Antibody variants against a Hungatella signaling protein

Our target is a signaling protein from Hungatella, or possibly one domain of it: MIKITNQANLKFQMMSDNLQVGILKCRIDEYLSIEEMNDGFVQLSGYTAEDMEHCFKNRLSACIYEEDLSVFQSLQAGIAQGKIYATAEYRITGKDTEIRWYRLLALTQFDDTGKPSSAIGIIFNIDDGCDYIQGYLIGKPVPPDQFKR

We start from this antibody Fv, with its heavy chain (HC) and light chain (LC) each numbered sequentially: VH: EVQLQESGPSLVKPSQTLSLTCSVTGDSSRLIYWSWIRKFPGNKLEYMGYIHIVGTTKYHPSLKSRISITRDTSKNQYYLQLNSVTTEDTATYYCASNYLLVWGAGTTVTVSS VL: DIVLTQSPATLSVTPGDSVSLSCRASQSVKNNLHWYQQKSHESPRLLIKYATTLVSGIPSRFSGSGSGTDFTLSINSVETEDFGMYFCQQLRGGPFTFGGGTKLEIK

The predicted pose of the binder on its target:
């Protein structure tokens, strides 16, 4: 746990410095309600914190493309069951009518009793083949299917 | 389980402003944007534009100078305003949600003296 | 504007026949193409989204194929309720555009 978390935090910093990524802190509820978000999420999705609060009740699930909701719900269930991390690919309905593909890497945070308490979400666009970004986060550049192991 | 219903005048004089209302009922919790589409005599369809849940709009370039799409979220209503109409604006007007999955019944507007 | 050309303009068939309706785009729309049915005095009804995905509640005799610029709506064993207008629509670029339609009518 601690060693994996430290390596992930270092790589998240490197990605934030060089690439546009969304970083979220979420409650582990059925919506993955957003508690904190960076400017990278605004740039990727087009949604400000005000938009998320007033239009979407801070619910990450609310901007997910309807047909991908089940993929998102499966990721949420895994986090709620205590998986160390989970990934999903889904579409977000942005402020224009274009649909863009995103990958969410969710990292489970645990309280002092070992119970899942929150999640850190890392979101990046994958329309242009951003599989290399996920490889950079985990280690050497590798095909995306190797990350799933 | 969402329903859309257009309302407004069936007859508008040339040079006046056409104003239509789209009323949304049922479970609208997954709706993110609302579009206006019109069907001309002769069955040609034209996508006029949309308003997004956050309030931003986008219009067909040919209409941009005279179209306005607005909303009242407390009433769950979405409005089309088309200024300076001519007989060429005679059409059946539809509102539709998101990726045009749900359409209203349509309302026919005739522009005539 | 991306122009969508539908052919044929009219297709006369007997119930039970299988048919294919064509939509050709003036430039690639990838898979960003929808198919609609519109019967007389009714609103358009979405049949196929994103070129190939059958909408929930639409009969399985409807199917869509193609990508890029060439798209096909197929109806396997036309039923009497299927007669009417069929439109394609692209969602790749603004302004979104519709095809001119294909009329499916009873022979």
């Amino acid at each position: 746990m601690i060693k994996i978390t430290n390596q992930a935090n270092l790589k998240f910093q490197m990605m934030s410095d060089n690439l546009q990524v969304g970083i979220l802190k979420c409650r582990i509820d059925e919506y993955l309600s957003i508690e904190e978000m960076n400017d990278g999420f605004v740039q990727l999705s087009g949604y400000t914190a005000e938009d998320m609060e007033h239009c979407f009740k801070n619910r990450l699930s609310a901007c997910i493309y309807e047909e991908d909701l089940s993929v998102f719900q499966s990721l949420q269930a895994g986090i709620a069951q205590g998986k160390i991390y989970a990934t999903a690919e889904y579409r977000i309905t942005g402020k224009d009518t274009e649909i863009r593909w995103y990958r969410l890497l969710a990292l489970t945070q645990f309280d002092d009793t070992g119970k899942p308490s929150s999640a850190i979400g890392i979101i990046f666009n994958i329309d242009d083949g951003c599989d290399y970004i996920q490889g950079y986060l985990i280690g050497k550049p590798v095909p995306p299917d190797q990350f799933k192991r | 389980e969402v329903q859309l219903q257009e309302s407004g005048p069936s007859l508008v004089k040339p040079s006046q402003t056409l104003s239509l209302t789209c009323s949304v009922t049922g479970d609208s919790s997954r709706l993110i944007y609302w579009s206006w589409i019109r069907k001309f005599p002769g069955n040609k369809l034209e996508y006029m534009g949309y308003i997004h849940i956050v309030g931003t709009t986008k219009y067909h370039p040919s209409l941009k100078s005279r179209i306005s799409i607005t909303r009242d979220t407390s009433k769950n209503q979405y409005y089309l305003q088309l200024n300076s109409v001519t007989t060429e604006d005679t059409a059946t007007y539809y509102c539709a949600s998101n990726y045009l999955l749900v359409w209203g019944a349509g309302t026919t507007v005739t522009v005539s003296s | 504007d991306i122009v969508l050309t539908q052919s044929p303009a009219t297709l006369s068939v007997t119930p039970g026949d299988s048919v294919s309706l064509s939509c050709r785009a003036s430039q690639s729309v990838k898979n960003n193409l929808h198919w609609y049915q519109q019967k007389s005095h009714e609103s358009p009804r979405l049949l196929i989204k994103y070129a190939t995905t059958l909408v929930s509640g639409i009969p399985s005799r409807f199917s869509g194929s193609g990508s890029g610029t060439d798209f096909t709506l197929s109806i396997n064993s036309v039923e009497t309720e299927d007669f009417g207008m069929y439109f394609c629509q692209q969602l790749r670029g603004g302004p979104f555009t519709f095809g001119g339609g294909t009329k499916l009518e009873i022979k």

Every structure here is predicted, and every verdict on binding is computed from those structures rather than measured.

1. Variant HC Ile53Trp + LC Tyr50Asp, assessed against the target, shows a large loss in predicted affinity. In the parent sequence, our best design so far, HC Ile53 in CDR-H2 rests against the target's helical Cys55 and Phe56, while LC Tyr50 in CDR-L2 covers target Tyr65 and Ile99. The variant has no reliable bound structure. Tryptophan may be too bulky, and aspartate puts a negative charge near target Glu67, but we cannot separate those effects. We keep neither change.

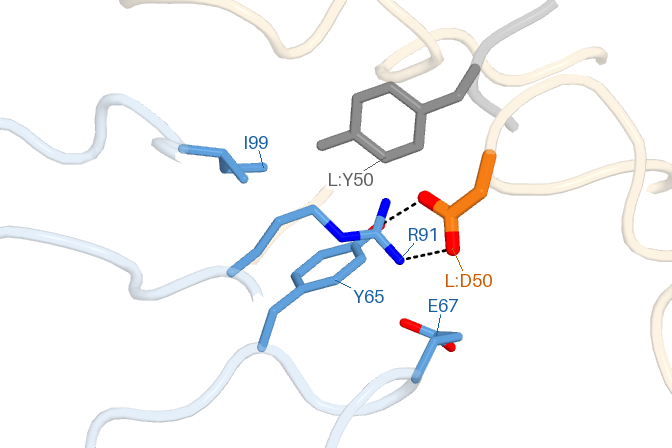
LC Tyr50Asp beside target Tyr65, Glu67, Arg91 and Ile99, with the old side chain in gray, the new one in orange and target residues in blue. Dashes in these pictures mark polar contacts in a single prediction; the text goes by what most predictions agree on, which may be fewer bonds.

2. The HC Tyr50Arg + HC His52Leu variant is predicted to bind about as tightly as the parent sequence. In CDR-H2, arginine gives up the tyrosine's contact with target Asp96 but hydrogen-bonds to target Thr97 and forms a salt bridge with Glu98. Leucine lies against target Lys95 and Thr97, losing the histidine's hydrogen bonds to target Tyr47 and the Gly94 backbone. The antibody also shifts: HC Thr56 reaches target Lys95, while HC Arg30 lets go of the backbone of target Ser61 and Ile64. Gains and losses seem to cancel, and the parent sequence stays.

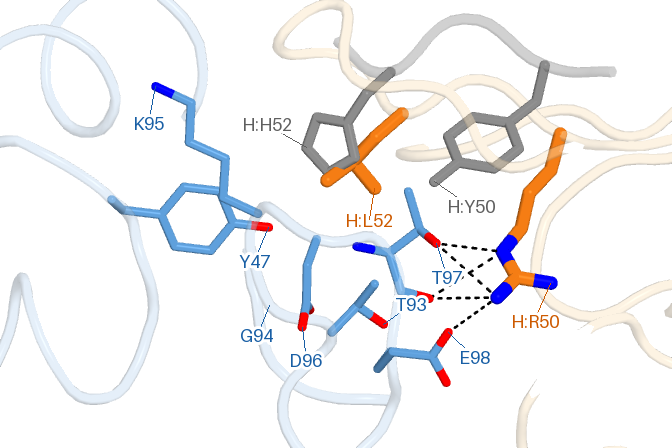
HC Tyr50Arg + HC His52Leu with target Tyr47 and the stretch from Thr93 to Glu98.

3. Our model suggests that LC Thr53Ile leaves recognition of the target essentially unchanged. This CDR-L2 threonine only grazes target Glu67, and isoleucine finds no lasting partner. Extra hydrophobic surface presumably earns nothing with no surface to cover, so we leave the change behind.

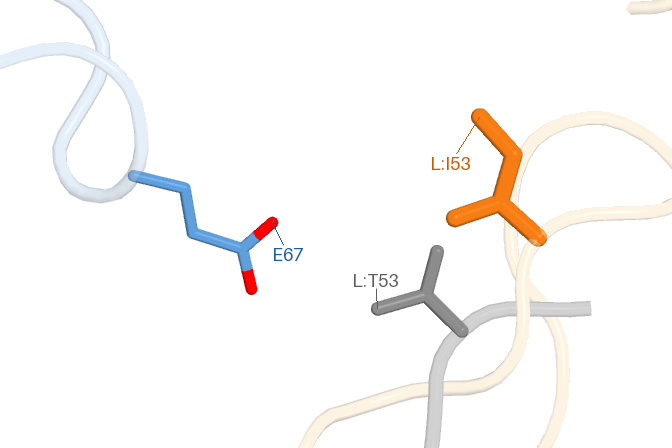
LC Thr53Ile beside target Glu67.

4. If we apply HC Ile53Tyr, predicted binding goes down sharply. The isoleucine's fit against target Cys55 and Phe56 gives way to a complex that cannot be placed with confidence. Both aromatics tried here have now accompanied a collapse, and this time the change stands alone. I infer that the spot suits a compact hydrophobic side chain and lacks room for a large ring. Isoleucine stays.

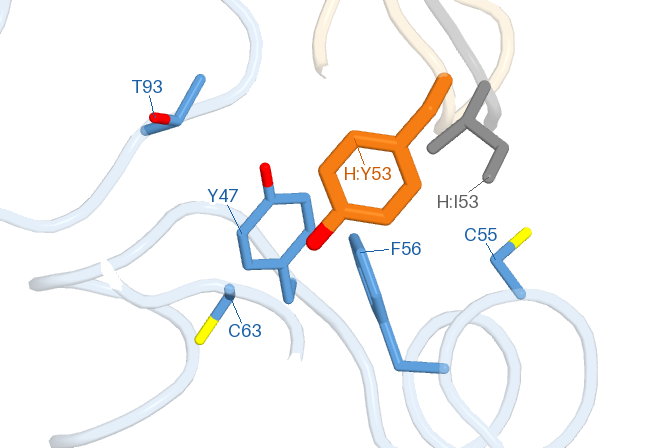
HC Ile53Tyr, laid onto the parent sequence's pose, with target Tyr47, Cys55, Phe56, Cys63 and Thr93.

5. Think of HC Ile32Tyr + LC Thr53Val as a major downgrade to predicted binding. HC Ile32, in CDR-H1, nestles against target Phe56 and Thr93, whereas LC Thr53 hardly reaches the target. No dependable binding mode emerges. Since LC position 53 has already tolerated the similar isoleucine, crowding by HC Tyr32 is the likelier cause, although we have not tried it alone. We drop both changes.

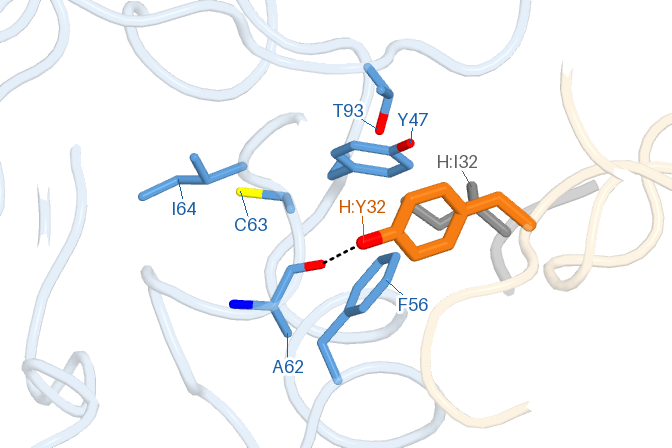
HC Ile32Tyr among target Tyr47, Phe56, Ala62, Cys63, Ile64 and Thr93.

6. Variant HC Tyr33Phe + LC Asn32Tyr gives a large gain in computed affinity. In CDR-H1, phenylalanine keeps the tyrosine's contacts with target Thr93 and Thr97, simply shedding the hydroxyl. In CDR-L1, where asparagine had no steady partner, the new ring settles onto target Ile99. Elsewhere, LC Arg92 gains a salt bridge to target Glu98, HC Asn98 hydrogen-bonds to target Glu66, and HC Arg30 touches target Leu69. Covering a hydrophobic strand residue could help, as could removing a hydroxyl that may be costly to bury. We cannot divide the credit, and both changes enter the parent sequence.

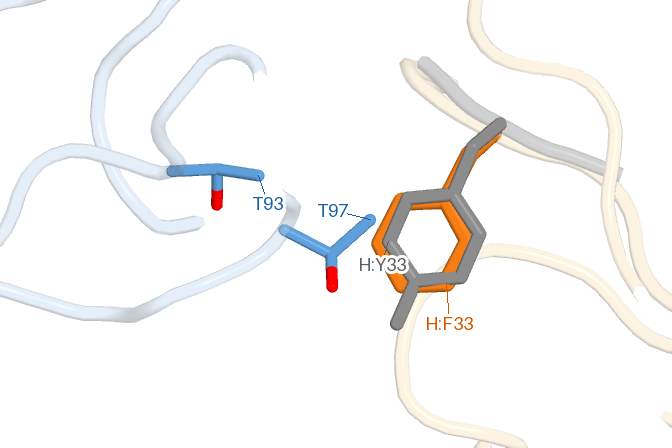
HC Tyr33Phe against target Thr93 and Thr97.

7. The HC Val54Tyr variant is expected to bind far less tightly than this new parent sequence. The valine, in CDR-H2, is surrounded by target Tyr47, Asp51, Cys55 and Lys95, and with tyrosine there the model finds no convincing complex. A small branched side chain probably fills this niche already, leaving nowhere for a ring to go. We keep valine.

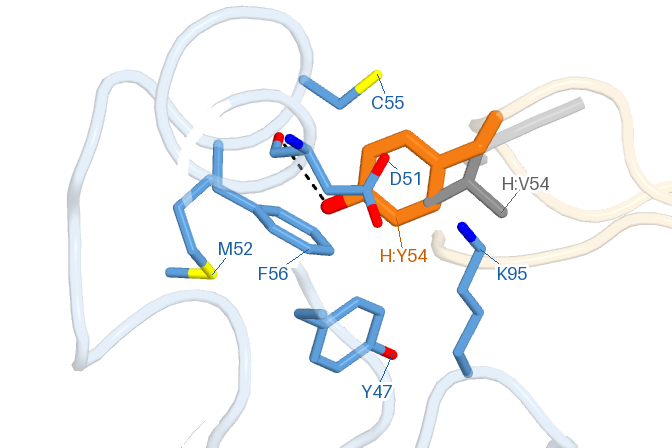
HC Val54Tyr among target Tyr47, Asp51, Met52, Cys55, Phe56 and Lys95.

8. Our model suggests that LC Leu91Phe + LC Gly94Thr enhances recognition of the target. Neither original CDR-L3 residue makes a persistent contact. Now phenylalanine reaches target Ile99, threonine just brushes target Thr97, and LC Tyr50 picks up contact with target Glu67. Notice that, once again, a ring closes a gap over the target's Ile99. That is an appealing explanation, but the threonine may contribute too, perhaps by restraining the loop. Both changes go forward.

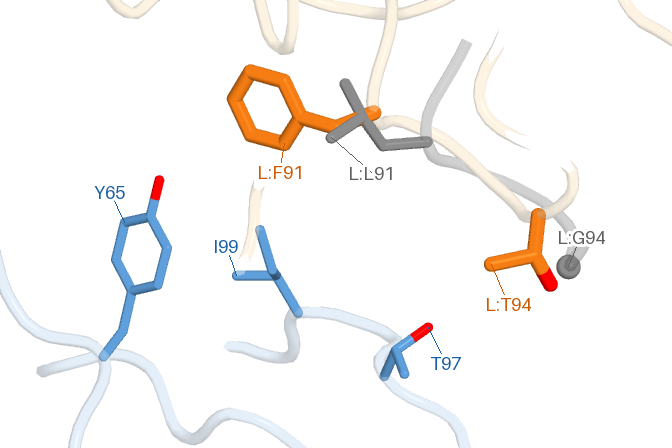
LC Leu91Phe + LC Gly94Thr with target Tyr65, Thr97 and Ile99.

9. With LC Arg92Lys, modelled binding stays about flat. The CDR-L3 arginine's salt bridge to target Glu98 dwindles to a glancing contact. Lysine is still positive, so perhaps general attraction to the glutamate is enough, or perhaps the bridge is worth little to begin with. The parent sequence retains arginine.

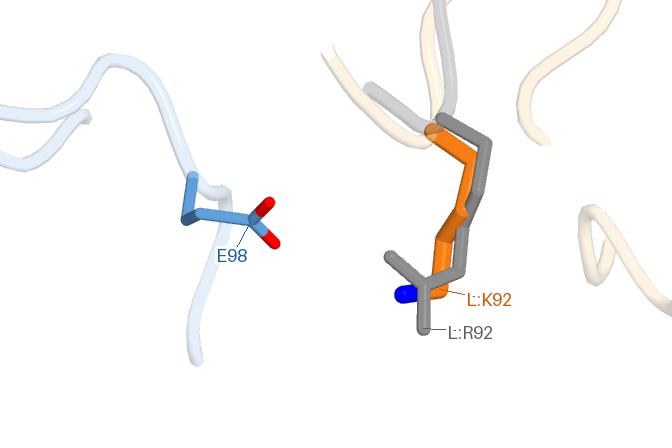
LC Arg92Lys beside target Glu98.

10. Consider HC His52Trp a severe downgrade to expected binding. Histidine sits against target Tyr47 and Lys95, hydrogen-bonding to that tyrosine and to the backbone of target Gly94. With tryptophan, we get no trustworthy structure of the complex. Remember that leucine, accompanied by HC Tyr50Arg, lost those bonds at little net cost. That points more toward the bulk of the indole than toward missing hydrogen bonds. Histidine remains.

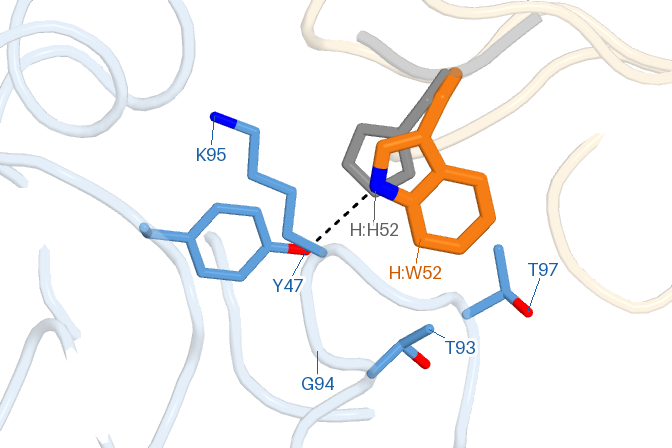
HC His52Trp with target Tyr47, Thr93, Gly94, Lys95 and Thr97.

11. Variant HC Phe33Ile shows a loss in predicted affinity. Isoleucine still touches target Thr93 and Thr97, but HC Tyr99 in CDR-H3 loses its hydrogen bond to target Thr93, and LC Tyr50 slips off target Glu67. So hydrophobicity alone seems insufficient here. The flat ring may cover the threonines better and help hold its neighbors in place. We stay with phenylalanine.

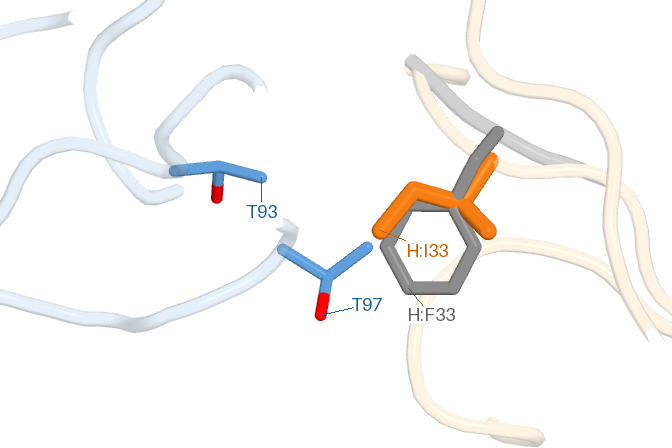
HC Phe33Ile against target Thr93 and Thr97.

12. The HC Arg30Asp + HC Phe33Gln variant is predicted to bind much more weakly than the parent sequence. In CDR-H1, arginine donates hydrogen bonds to the backbone of target Ser61 and Ile64 and leans on target Leu69, while phenylalanine covers target Thr93 and Thr97. The variant's position on the target is left uncertain. Aspartate cannot donate those bonds and brings negative charge near target Glu66, and glutamine replaces a ring with a flexible polar group. Either could be responsible, and neither is kept.

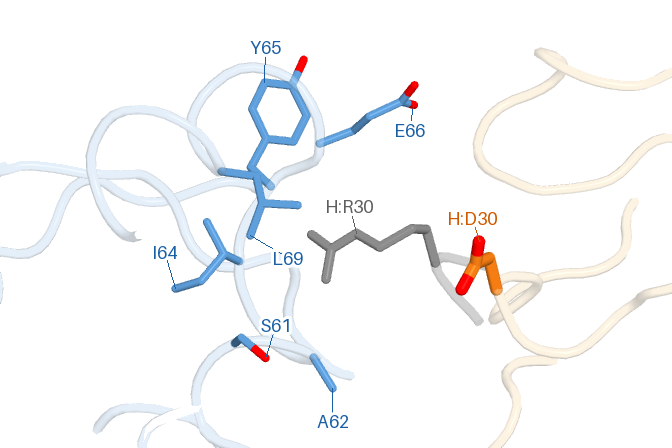
HC Arg30Asp with target Ser61, Ala62, Ile64, Tyr65, Glu66 and Leu69.

13. Our model suggests that LC Tyr50Leu improves recognition of the target. By this stage the tyrosine lies against target Tyr65 and Glu67 and hydrogen-bonds to the glutamate. Leucine keeps only the nonpolar contact with target Glu67, so the contacts do not explain the gain. Possibly a smaller side chain lets the surrounding residues settle more comfortably. The change joins the parent sequence.

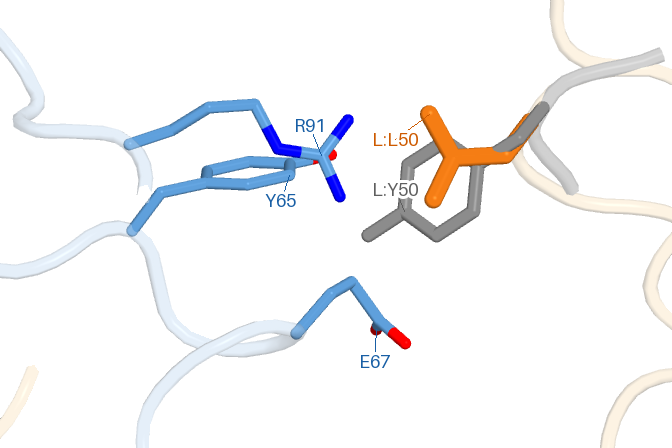
LC Tyr50Leu with target Tyr65, Glu67 and Arg91.

14. If HC Arg30Phe + LC Lys30Asn is applied, computed binding stays roughly level. The arginine's hydrogen bonds to the backbone of target Ser61 and Ile64 disappear, along with its contact with target Ala62, and phenylalanine offers no replacement. In CDR-L1, the lysine's faint touch on target Asp127 also goes, and HC Tyr99 loses its hydrogen bond to target Thr93. That these losses cost so little suggests HC Arg30 matters less than its contacts imply. The parent sequence is unchanged.

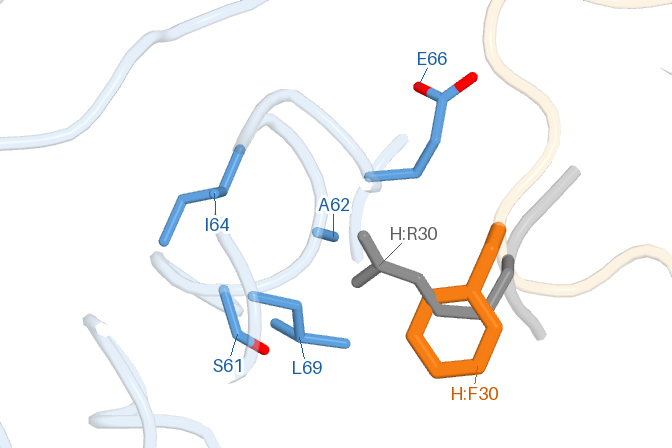
HC Arg30Phe with target Ser61, Ala62, Ile64, Glu66 and Leu69.

15. Think of HC Phe33Tyr + LC Leu50Tyr, which restores two starting residues, as a large downgrade to predicted binding. HC Tyr33 still meets target Thr93 and Thr97. LC Tyr50 leaves target Glu67 to lie against target Tyr65 and Arg91, hydrogen-bonding to the former. Meanwhile, HC Tyr99 loses contact with target Thr97, and LC Arg92 loses its salt bridge to target Glu98. The drop is larger than the gain from LC Tyr50Leu alone, hinting that the hydroxyl at HC position 33 is also unwelcome, though no variant isolates it. We keep neither change.

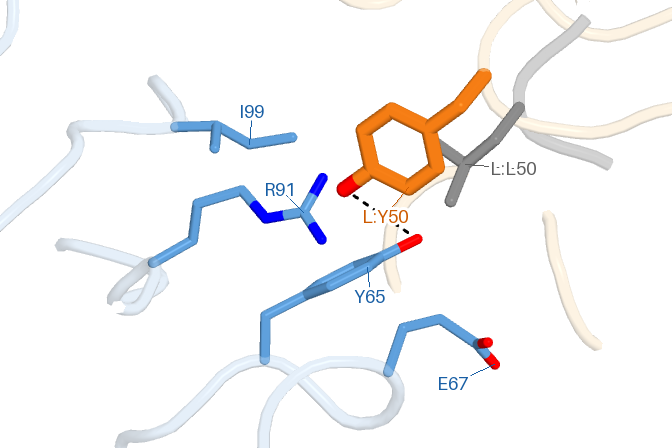
LC Leu50Tyr with target Tyr65, Glu67, Arg91 and Ile99.

Our best design overall is therefore variant 13, carrying HC Tyr33Phe + LC Asn32Tyr + LC Tyr50Leu + LC Leu91Phe + LC Gly94Thr. Its interface is modelled with confidence, and it is predicted to bind far better than the starting antibody.

Here is its sequence: VH: EVQLQESGPSLVKPSQTLSLTCSVTGDSSRLIFWSWIRKFPGNKLEYMGYIHIVGTTKYHPSLKSRISITRDTSKNQYYLQLNSVTTEDTATYYCASNYLLVWGAGTTVTVSS VL: DIVLTQSPATLSVTPGDSVSLSCRASQSVKNYLHWYQQKSHESPRLLIKLATTLVSGIPSRFSGSGSGTDFTLSINSVETEDFGMYFCQQFRGTPFTFGGGTKLEIK

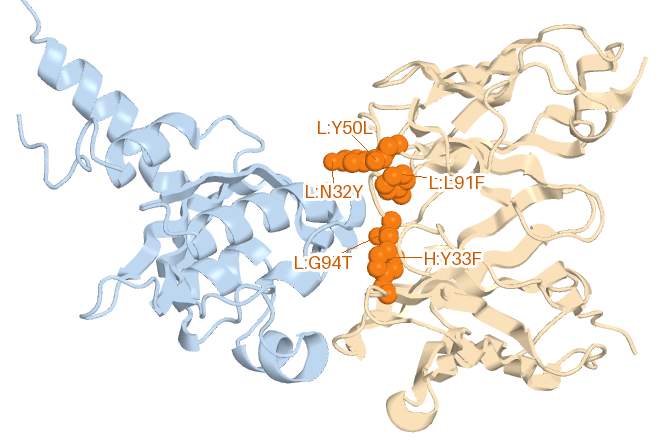
The whole final complex, with the target in pale blue, the antibody in pale orange and the side chains that differ from the start as orange spheres.

So what does this target want from a binder? Over the target's strand residues Thr93, Thr97 and Ile99, the predictions favor aromatic rings: HC Phe33 on the threonines, and LC Tyr32 and LC Phe91 on the isoleucine, though each arrived with a companion change. HC Tyr99, which we never varied, spans this surface and target Tyr65. Around target Tyr47, Cys55, Phe56 and Lys95, they favor the modest side chains of HC Ile32, HC His52, HC Ile53 and HC Val54.

Beside target Glu67, leucine is preferred to tyrosine at LC position 50, with the framework residue LC Lys49 supplying a salt bridge. Near target Glu98, arginine and lysine serve about equally at LC position 92. HC position 30, LC position 30 and LC position 53 look more forgiving.

The predictions argue against large aromatics at HC positions 52, 53 and 54, and probably HC position 32, and against giving up the phenylalanine at HC position 33. More tentatively, they discourage aspartate near target Glu66 and Glu67. What they favor is a ring where there is a gap over the strands, and a compact side chain wherever the fit is already snug.